Engineer: The surface this nanobody covers is a helical face of a Pseudomonas peptidase, where charged side chains lie among hydrophobic ones.

The target sequence is: MGMNRPSQKLRQELLDMAATGDELVTEVSRIAERCDEMAAFLLRGLLGRMYDNVVQLEALAEEVRAGRIVRQSPDES

The starting nanobody is: QLQLVESGGGLVQAGGSMRLSCAASGTATILAMGWHRQAPGKQRELVARIGPYNIRYDDSVKGRFTISRDNTKNTVYLQMNSLKVEDTAVYYCAAFGRISEGGGNLVDLYWGQGTQVTVSS

Co-folded model of the target and the binder:
Amino acid sequence: MGMNRPSQKLRQELLDMAATGDELVTEVSRIAERCDEMAAFLLRGLLGRMYDNVVQLEALAEEVRAGRIVRQSPDES
Amino acid sequence: QLQLVESGGGLVQAGGSMRLSCAASGTATILAMGWHRQAPGKQRELVARIGPYNIRYDDSVKGRFTISRDNTKNTVYLQMNSLKVEDTAVYYCAAFGRISEGGGNLVDLYWGQGTQVTVSS
């Protein structure tokens, strides 16, 4: 049972959002390397929260691939 | 904390292949591993990352590079085929690790020392 076209698009949208999040986490990590100890510690706490969102987006994309989340076709109204 | 040690770089002719390895050790929980590269005068950029649900590749390497991971050895590999001169860069192993510090869970991006890959025409 394959994904319908709207679900394929949804999966790609979730993965694109995850890719953007990965890029942001990487840039914040670079900033943290240039900060003093206190600021770097705080930024690394934020990195944890940001990266959890990336993982969650990727997990949702996997649920779409597996068929547990399905987007209905908008042209079937 | 994580320690990341890369190996496998060197000089190769265009069209050739090379395999990079990176072994991770330490106390942090590894969430994802991957590779970045930095060409002269450019910023370090993602090449590939393998996580629990997904593998990502930069568009410039899709179809040519393959990332894989051996969880029993905490080692990630990058198989690079059909190499081009523009792939010349220092390649850095990278890993997201989770640690407990000061009562909280922290995530950081850990880096290896880098290995030079030079592709000659």
């Amino acid at each position: 049972m394959g994904m319908n076209r709207p679900s394929q698009k949804l999966r790609q949208e979730l993965l694109d959002m995850a890719a953007t999040g990965d890029e942001l986490v990487t840039e914040v990590s670079r900033i943290a390397e240039r900060c003093d100890e206190m600021a770097a510690f705080l930024l690394r706490g934020l990195l944890g929260r940001m990266y959890d969102n990336v993982v969650q987006l990727e997990a949702l994309a996997e649920e779409v691939r597996a068929g547990r989340i399905v987007r209905q076709s908008p042209d079937e109204s | 904390q994580l320690q990341l040690v890369e190996s496998g770089g060197g000089l190769v002719q265009a069209g050739g292949s090379m395999r990079l390895s990176c072994a991770a050790s330490g106390t942090a929980t590894i969430l994802a591993m991957g590779w970045h590269r930095q060409a002269p005068g450019k910023q370090r950029e993602l090449v590939a990352r393998i996580g629990p649900y997904n593998i990502r590749y930069d568009d410039s390497v899709k179809g040519r590079f393959t990332i894989s991971r051996d969880n029993t050895k905490n080692t990630v590999y990058l198989q690079m085929n059909s190499l081009k001169v523009e792939d010349t860069a220092v390649y850095y192993c990278a890993a997201f690790g989770r640690i407990s510090e000061g009562g909280g869970n922290l995530v950081d991006l850990y880096w290896g020392q880098g290995t030079q890959v030079t592709v000659s025409s």

How do they meet?

Analyst: The structures and binding effects here are all predictions, not experimental findings. With each chain numbered sequentially, the binder's CDR1 rests on target Tyr51, CDR2 spans target Asp22 and Glu58, and CDR3 reaches target residues including Val25, Arg44, Gly48 and Asp52. Each variant is compared with the parent sequence, meaning the best design so far.

Engineer: Is aspartate in place of Asn54 affinity-enhancing, affinity-reducing or affinity-neutral?

Analyst: Affinity-reducing, by prediction. Both residues at this CDR2 position lie against target Glu58, but aspartate brings a negative charge beside that acid, and repulsion is the likely cost. Asn54 stays.

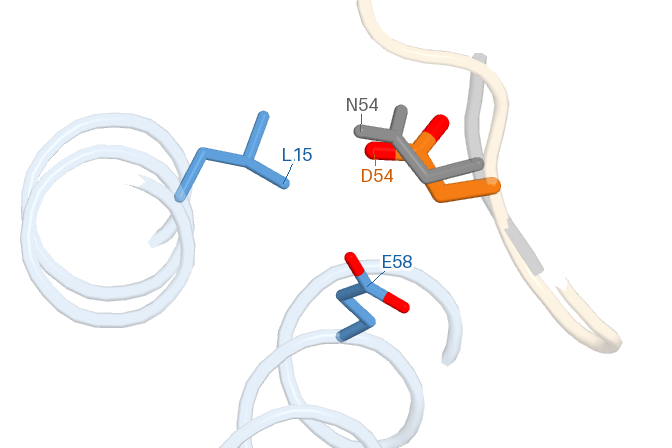
Aspartate in place of Asn54 near target Leu15 and Glu58, with the old side chain gray, the new one orange and target residues blue. The close-ups each come from a single predicted structure, whose polar contacts are dashed; the text follows the consensus of the predictions, so the two can differ.

Engineer: Histidine in place of Arg49, with tryptophan in place of Val107: keep or toss?

Analyst: Toss; predicted binding is far worse. In the parent sequence, CDR2's Arg49 forms a salt bridge with target Asp22, and CDR3's Val107 sits on target Gly48. The variant cannot be placed reliably, so lost charge and added bulk are only possible causes.

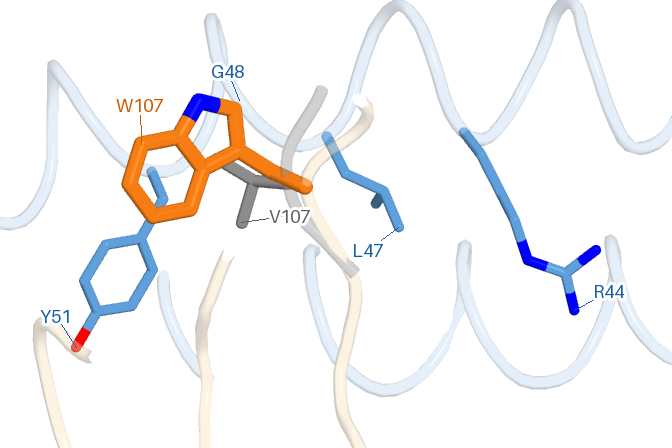
Tryptophan in place of Val107, with target Arg44, Leu47, Gly48 and Tyr51.

Engineer: How would lysine in place of Arg49 and proline in place of Val107 change engagement with the target?

Analyst: They leave modelled engagement about the same. Lysine preserves the salt bridge to target Asp22 and adds one to Glu58, while proline still covers target Gly48. A positive charge and a compact side chain seem adequate substitutes, but neither is carried forward.

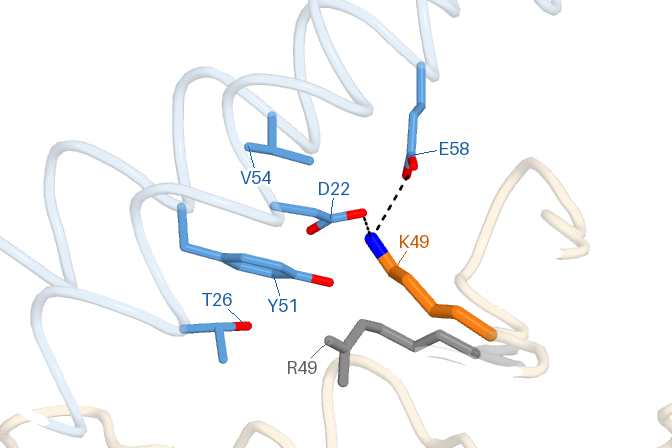
Lysine in place of Arg49, with target Asp22, Thr26, Tyr51, Val54 and Glu58.

Engineer: Do leucine in place of Phe96 and tyrosine in place of Leu109 make the binder stick better?

Analyst: No, predicted binding stays roughly where it is. Both are in CDR3. Leucine touches target Val25 and Tyr51, as phenylalanine does. Tyrosine keeps the contact with target Thr26, adds a hydrogen bond to it and reaches Val25 and Ser29. The extra contacts bring no evident net benefit, and the parent sequence stands.

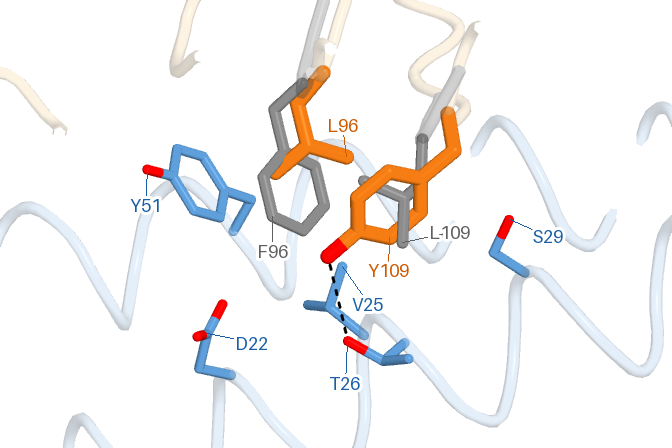
Leucine in place of Phe96 and tyrosine in place of Leu109, with target Asp22, Val25, Thr26, Ser29 and Tyr51.

Engineer: Categorise phenylalanine in place of both Leu31 and Arg98.

Analyst: Strongly affinity-reducing in the prediction, so both are dropped. CDR1's Leu31 normally leans on target Tyr51, and CDR3's Arg98 pairs with target Asp52. Phenylalanine cannot make that salt bridge, which may matter, but there is no trustworthy pose and the two effects cannot be separated.

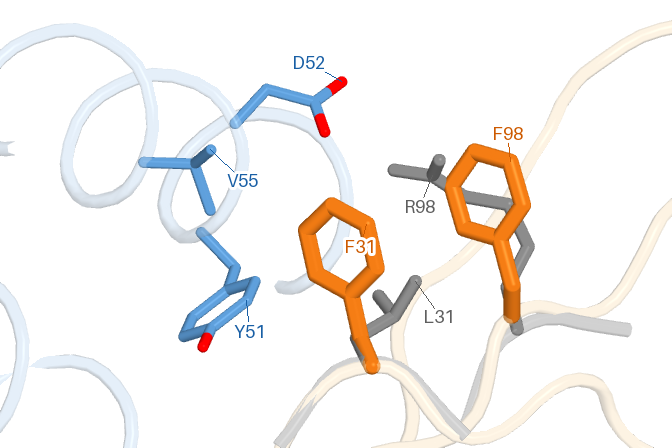
Phenylalanine in place of Leu31 and Arg98, overlaid on the parent sequence's pose, with target Tyr51, Asp52 and Val55.

Engineer: Alanine in place of Asn54, with leucine in place of Phe96: keep or toss?

Analyst: Keep; predicted binding improves, and this becomes the parent sequence. The partners are unchanged: target Glu58 for Ala54, and target Val25 and Tyr51 for Leu96. Smaller side chains may settle more easily, though the contacts do not explain the gain or show which change supplies it.

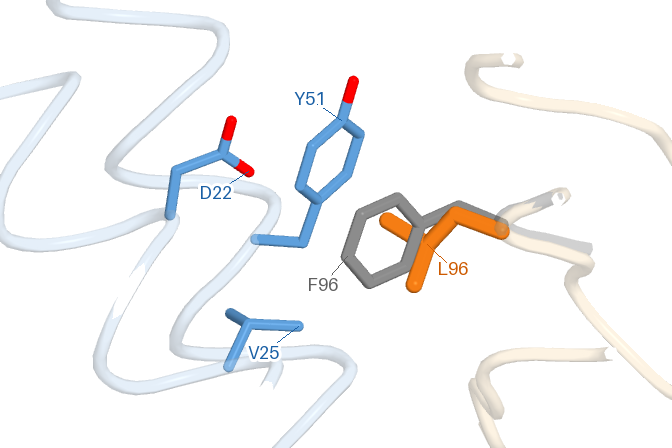
Leucine in place of Phe96, with target Asp22, Val25 and Tyr51.

Engineer: How would aspartate in place of Arg56 and glutamate in place of Arg98 affect engagement?

Analyst: They greatly weaken predicted engagement. In the parent sequence, CDR2's Arg56 touches target Ala19 and forms salt bridges with Asp22 and Glu58, while binder Arg98 pairs with target Asp52. Reversing both charges probably turns attraction into repulsion, although no dependable arrangement emerges. Both arginines stay.

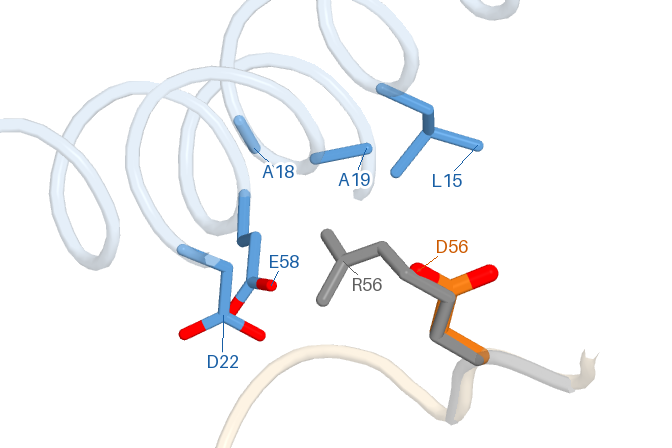
Aspartate in place of Arg56, overlaid on the parent sequence's pose, with target Leu15, Ala18, Ala19, Asp22 and Glu58.

Engineer: Does the binder hold better with leucine in place of Ala54 and arginine in place of Leu109?

Analyst: No, computed binding is worse. Leu54 reaches target Leu15 as well as Glu58, while Arg109 trades packing against target Thr26 for a hydrogen bond. Losing that nonpolar contact could outweigh the additions, but either change may be responsible, and neither is kept.

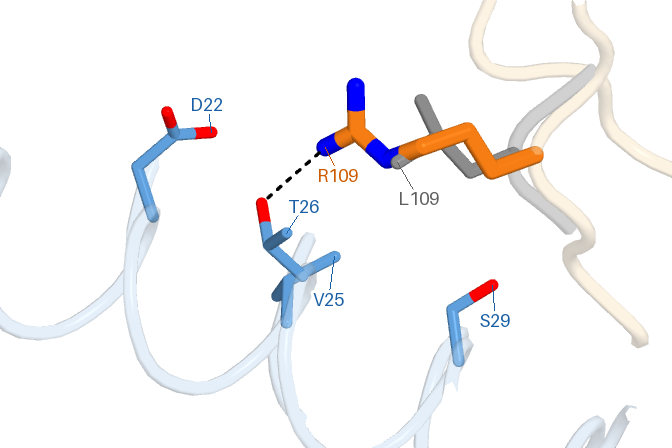
Arginine in place of Leu109, with target Asp22, Val25, Thr26 and Ser29.

Engineer: Categorise glutamate in place of Asp108, together with arginine in place of Leu109.

Analyst: Affinity-reducing, as modelled. In CDR3, Glu108 still lies against target Arg44 but lacks aspartate's salt bridge to it and hydrogen bond to target Ser29. Arg109 touches target Ser29 instead of Thr26. This is another rejected pair containing Arg109, which casts suspicion on it without isolating it.

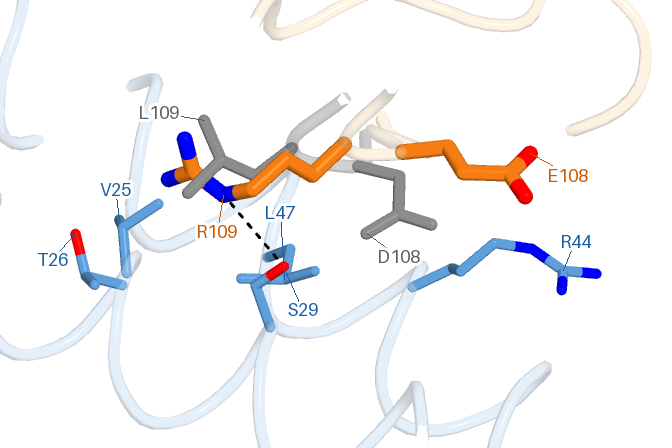
Glutamate in place of Asp108 and arginine in place of Leu109, with target Val25, Thr26, Ser29, Arg44 and Leu47.

Engineer: Glutamine in place of Asp108: keep or toss?

Analyst: Keep; binding is predicted to improve, so Gln108 joins the parent sequence. It stays against target Arg44 while giving up the salt bridge and the hydrogen bond to target Ser29. In the binder's framework, Trp111 gains a hydrogen bond to target Glu33, and the binder's own Arg44 approaches the like-charged target Arg30. A small resettling of the interface may more than repay those costs.

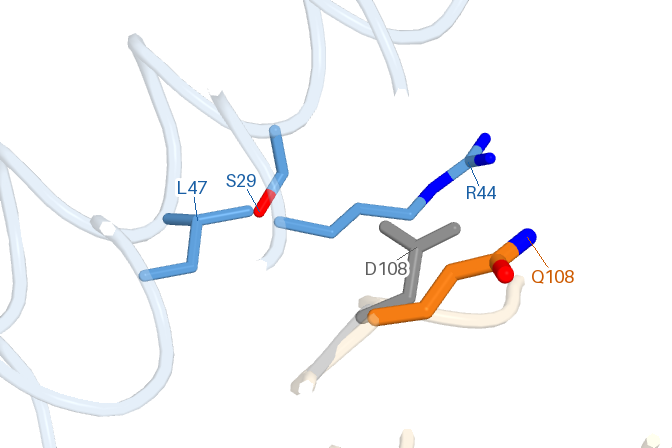
Glutamine in place of Asp108, with target Ser29, Arg44 and Leu47.

Engineer: How would tyrosine in place of Ile99 and aspartate in place of Asn105 change engagement?

Analyst: They strengthen modelled engagement, and both CDR3 changes are carried forward. Ile99 has no lasting contact, and Tyr99 only grazes target Arg44. Asp105 brushes target Arg44 and Gly45, losing asparagine's faint contacts with target Gly48, Arg49 and Asp52. The benefit may be indirect, since new hydrogen bonds link binder Arg49 to target Thr26 and binder Arg98 to the backbone of target Gly48.

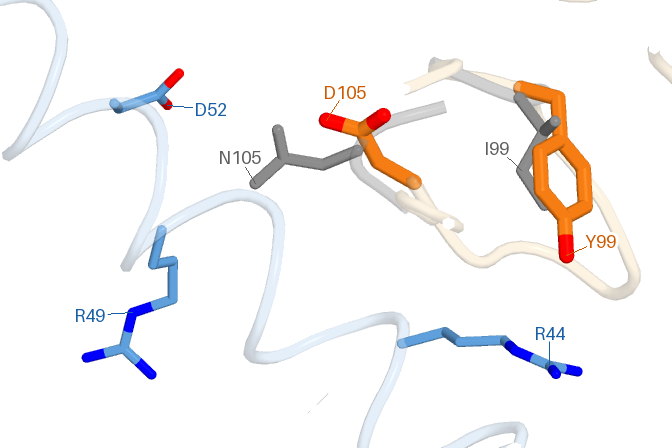
Tyrosine in place of Ile99 and aspartate in place of Asn105, with target Arg44, Arg49 and Asp52.

Engineer: Does glutamate in place of Val107 make the binder stick better?

Analyst: No, it makes predicted binding far worse. Glutamate retains valine's backbone hydrogen bond with target Arg44 and its contacts with Leu47 and Gly48, but puts a negative charge near target Asp52. Binder Arg98 loses its bond to target Gly48, and binder Leu109 and Trp111 come away from target Ser29 and Arg30, respectively. A longer, charged side chain plausibly unsettles the loop, so Val107 stays.

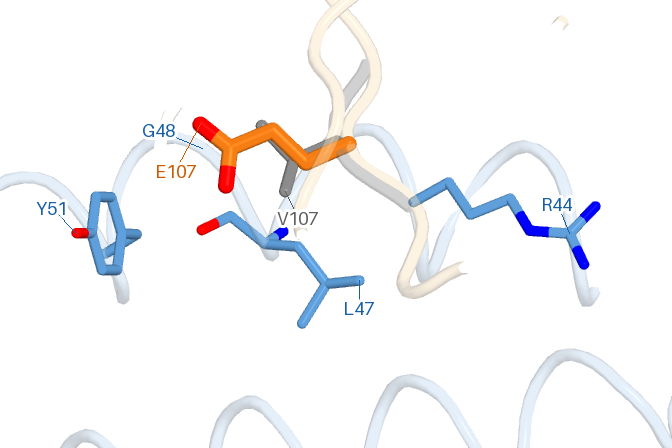
Glutamate in place of Val107, with target Arg44, Leu47, Gly48 and Tyr51.

Engineer: Categorise arginine in place of Gly102, with asparagine in place of Asp105.

Analyst: Roughly affinity-neutral, by prediction. CDR3's Arg102 rests on target Phe41, which glycine only skims. Asn105 adds a faint contact with target Gly48, and binder Arg49 loses its hydrogen bond to target Thr26. The effects may cancel or each be small; the parent sequence is unchanged.

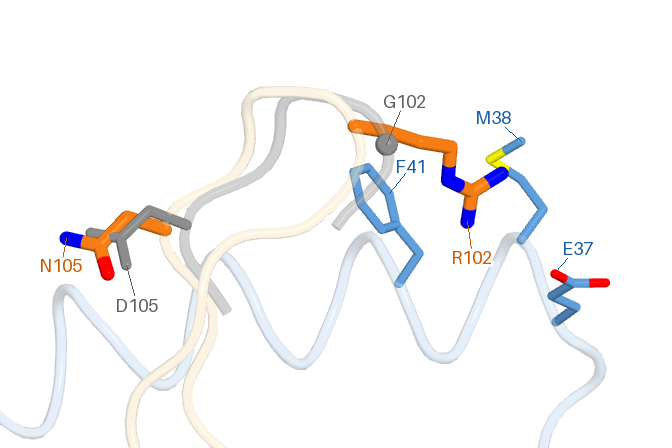
Arginine in place of Gly102 and asparagine in place of Asp105, with target Glu37, Met38 and Phe41.

Engineer: Lysine in place of Arg49, on its own: keep or toss?

Analyst: Either; expected binding is essentially unaffected, and arginine remains by default. Lysine keeps the packing and salt bridge with target Asp22 but misses the hydrogen bond to target Thr26. That suggests the charge pairing matters more than the extra bond.

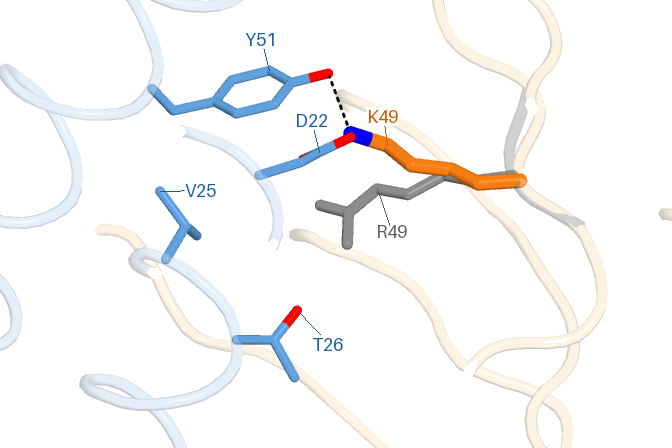
Lysine in place of Arg49, with target Asp22, Val25, Thr26 and Tyr51.

Engineer: How would glutamate in place of Gln108 alter engagement?

Analyst: It leaves predicted engagement about level, so Gln108 stays. Glutamate keeps the contact with target Arg44 and adds a salt bridge, to no clear advantage. Glutamine's earlier gain over aspartate may therefore owe more to length than to removal of charge.

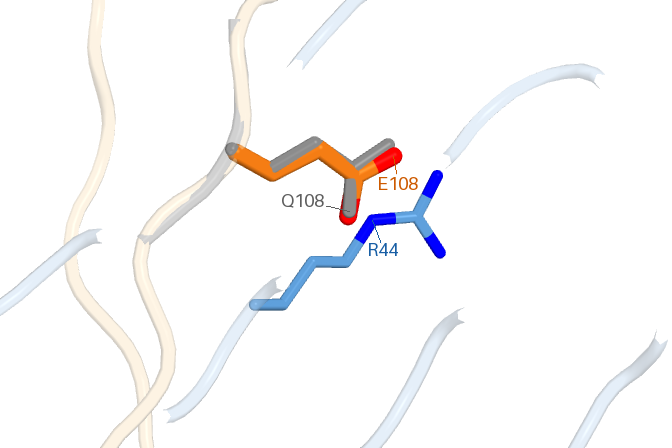
Glutamate in place of Gln108, with target Arg44.

Engineer: Do arginine in place of Ala32 and tyrosine in place of Ser100 tighten binding?

Analyst: No, computed binding hardly moves, and neither is adopted. CDR1's Ala32 scarcely reaches target Tyr51, whereas arginine lies against it, forms a salt bridge with target Asp22 and hydrogen-bonds to Thr26. Perhaps offsetting this, binder Arg49 loses its own bond to that threonine, and binder Pro52 and Trp111 lose contact with target Val55 and Arg30, respectively. CDR3 position 100 makes no consistent contact with either side chain.

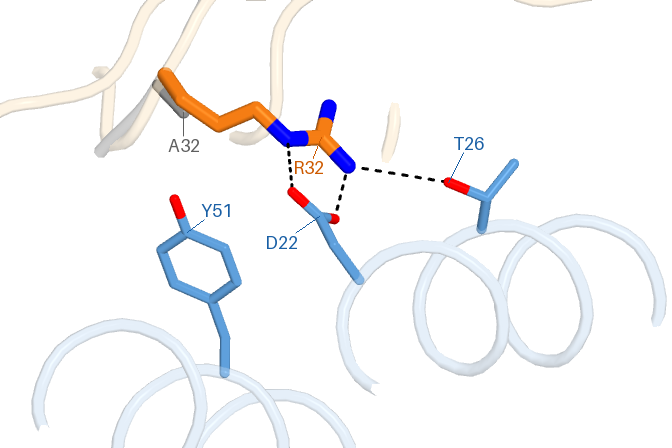
Arginine in place of Ala32, with target Asp22, Thr26 and Tyr51.

Engineer: Categorise tryptophan in place of Val107, on its own.

Analyst: Strongly affinity-reducing in the model, so it is rejected. Tryptophan keeps valine's contacts and adds target Gly45, and binder Leu31 gains a backbone hydrogen bond to target Tyr51. However, binder Arg98 loses both its salt bridge to target Asp52 and its bond to Gly48, and binder Trp111 leaves target Arg30. The large ring appears to fit at the expense of other contacts.

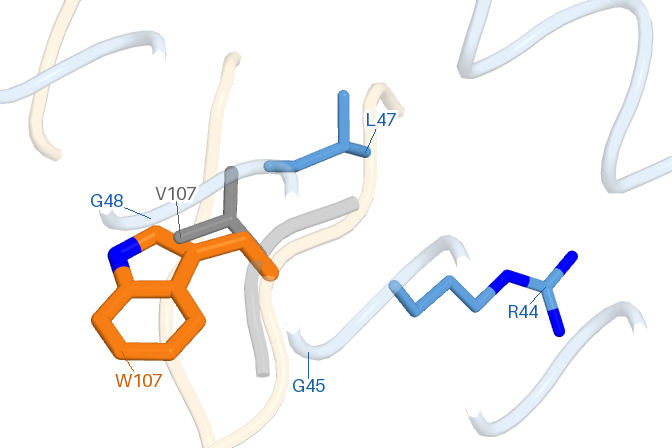
Tryptophan in place of Val107, with target Arg44, Gly45, Leu47 and Gly48.

Engineer: Which design ranks best overall?

Analyst: The one carrying Ala54, Leu96, Tyr99, Asp105 and Gln108. It is predicted to bind far better than the starting nanobody, and its interface is modelled with confidence.

Its sequence is: QLQLVESGGGLVQAGGSMRLSCAASGTATILAMGWHRQAPGKQRELVARIGPYAIRYDDSVKGRFTISRDNTKNTVYLQMNSLKVEDTAVYYCAALGRYSEGGGDLVQLYWGQGTQVTVSS

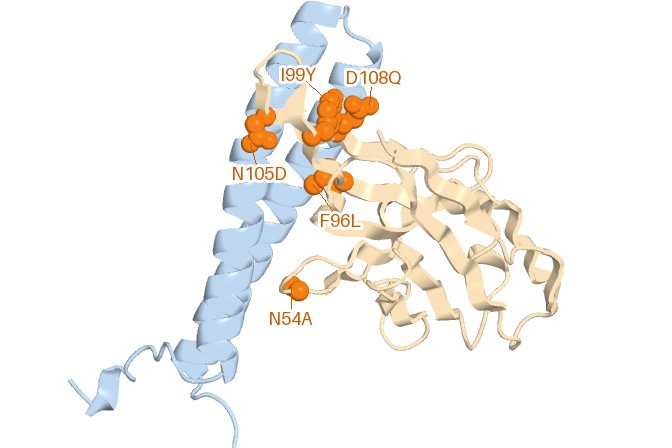
The whole final complex, with the target pale blue, the binder pale orange and side chains that differ from the start as orange spheres.

Engineer: What does this target want from a binder?

Analyst: The predictions favor positive charges facing its acids: arginine or lysine at binder position 49 for target Asp22, and arginine at 98 for target Asp52, though Arg98 is only replaced alongside other changes. Around these, they favor nonpolar packing, with binder Leu31 and Leu96 on target Tyr51, binder Tyr53 on target Val55, binder Leu106 on target Phe41 and binder Leu109 on target Thr26.

Binder position 107 appears to need a compact residue such as valine over target Gly48. Position 108 suits glutamine or glutamate against target Arg44, and position 54 seems to suit a small, uncharged residue beside target Glu58. The predictions argue against acids at 54 or 107, a bulky ring at 107, reversing the charges at 56 and 98 together, and probably arginine at 109. They also favor judging a change by the whole interface, since a new contact can come with losses elsewhere.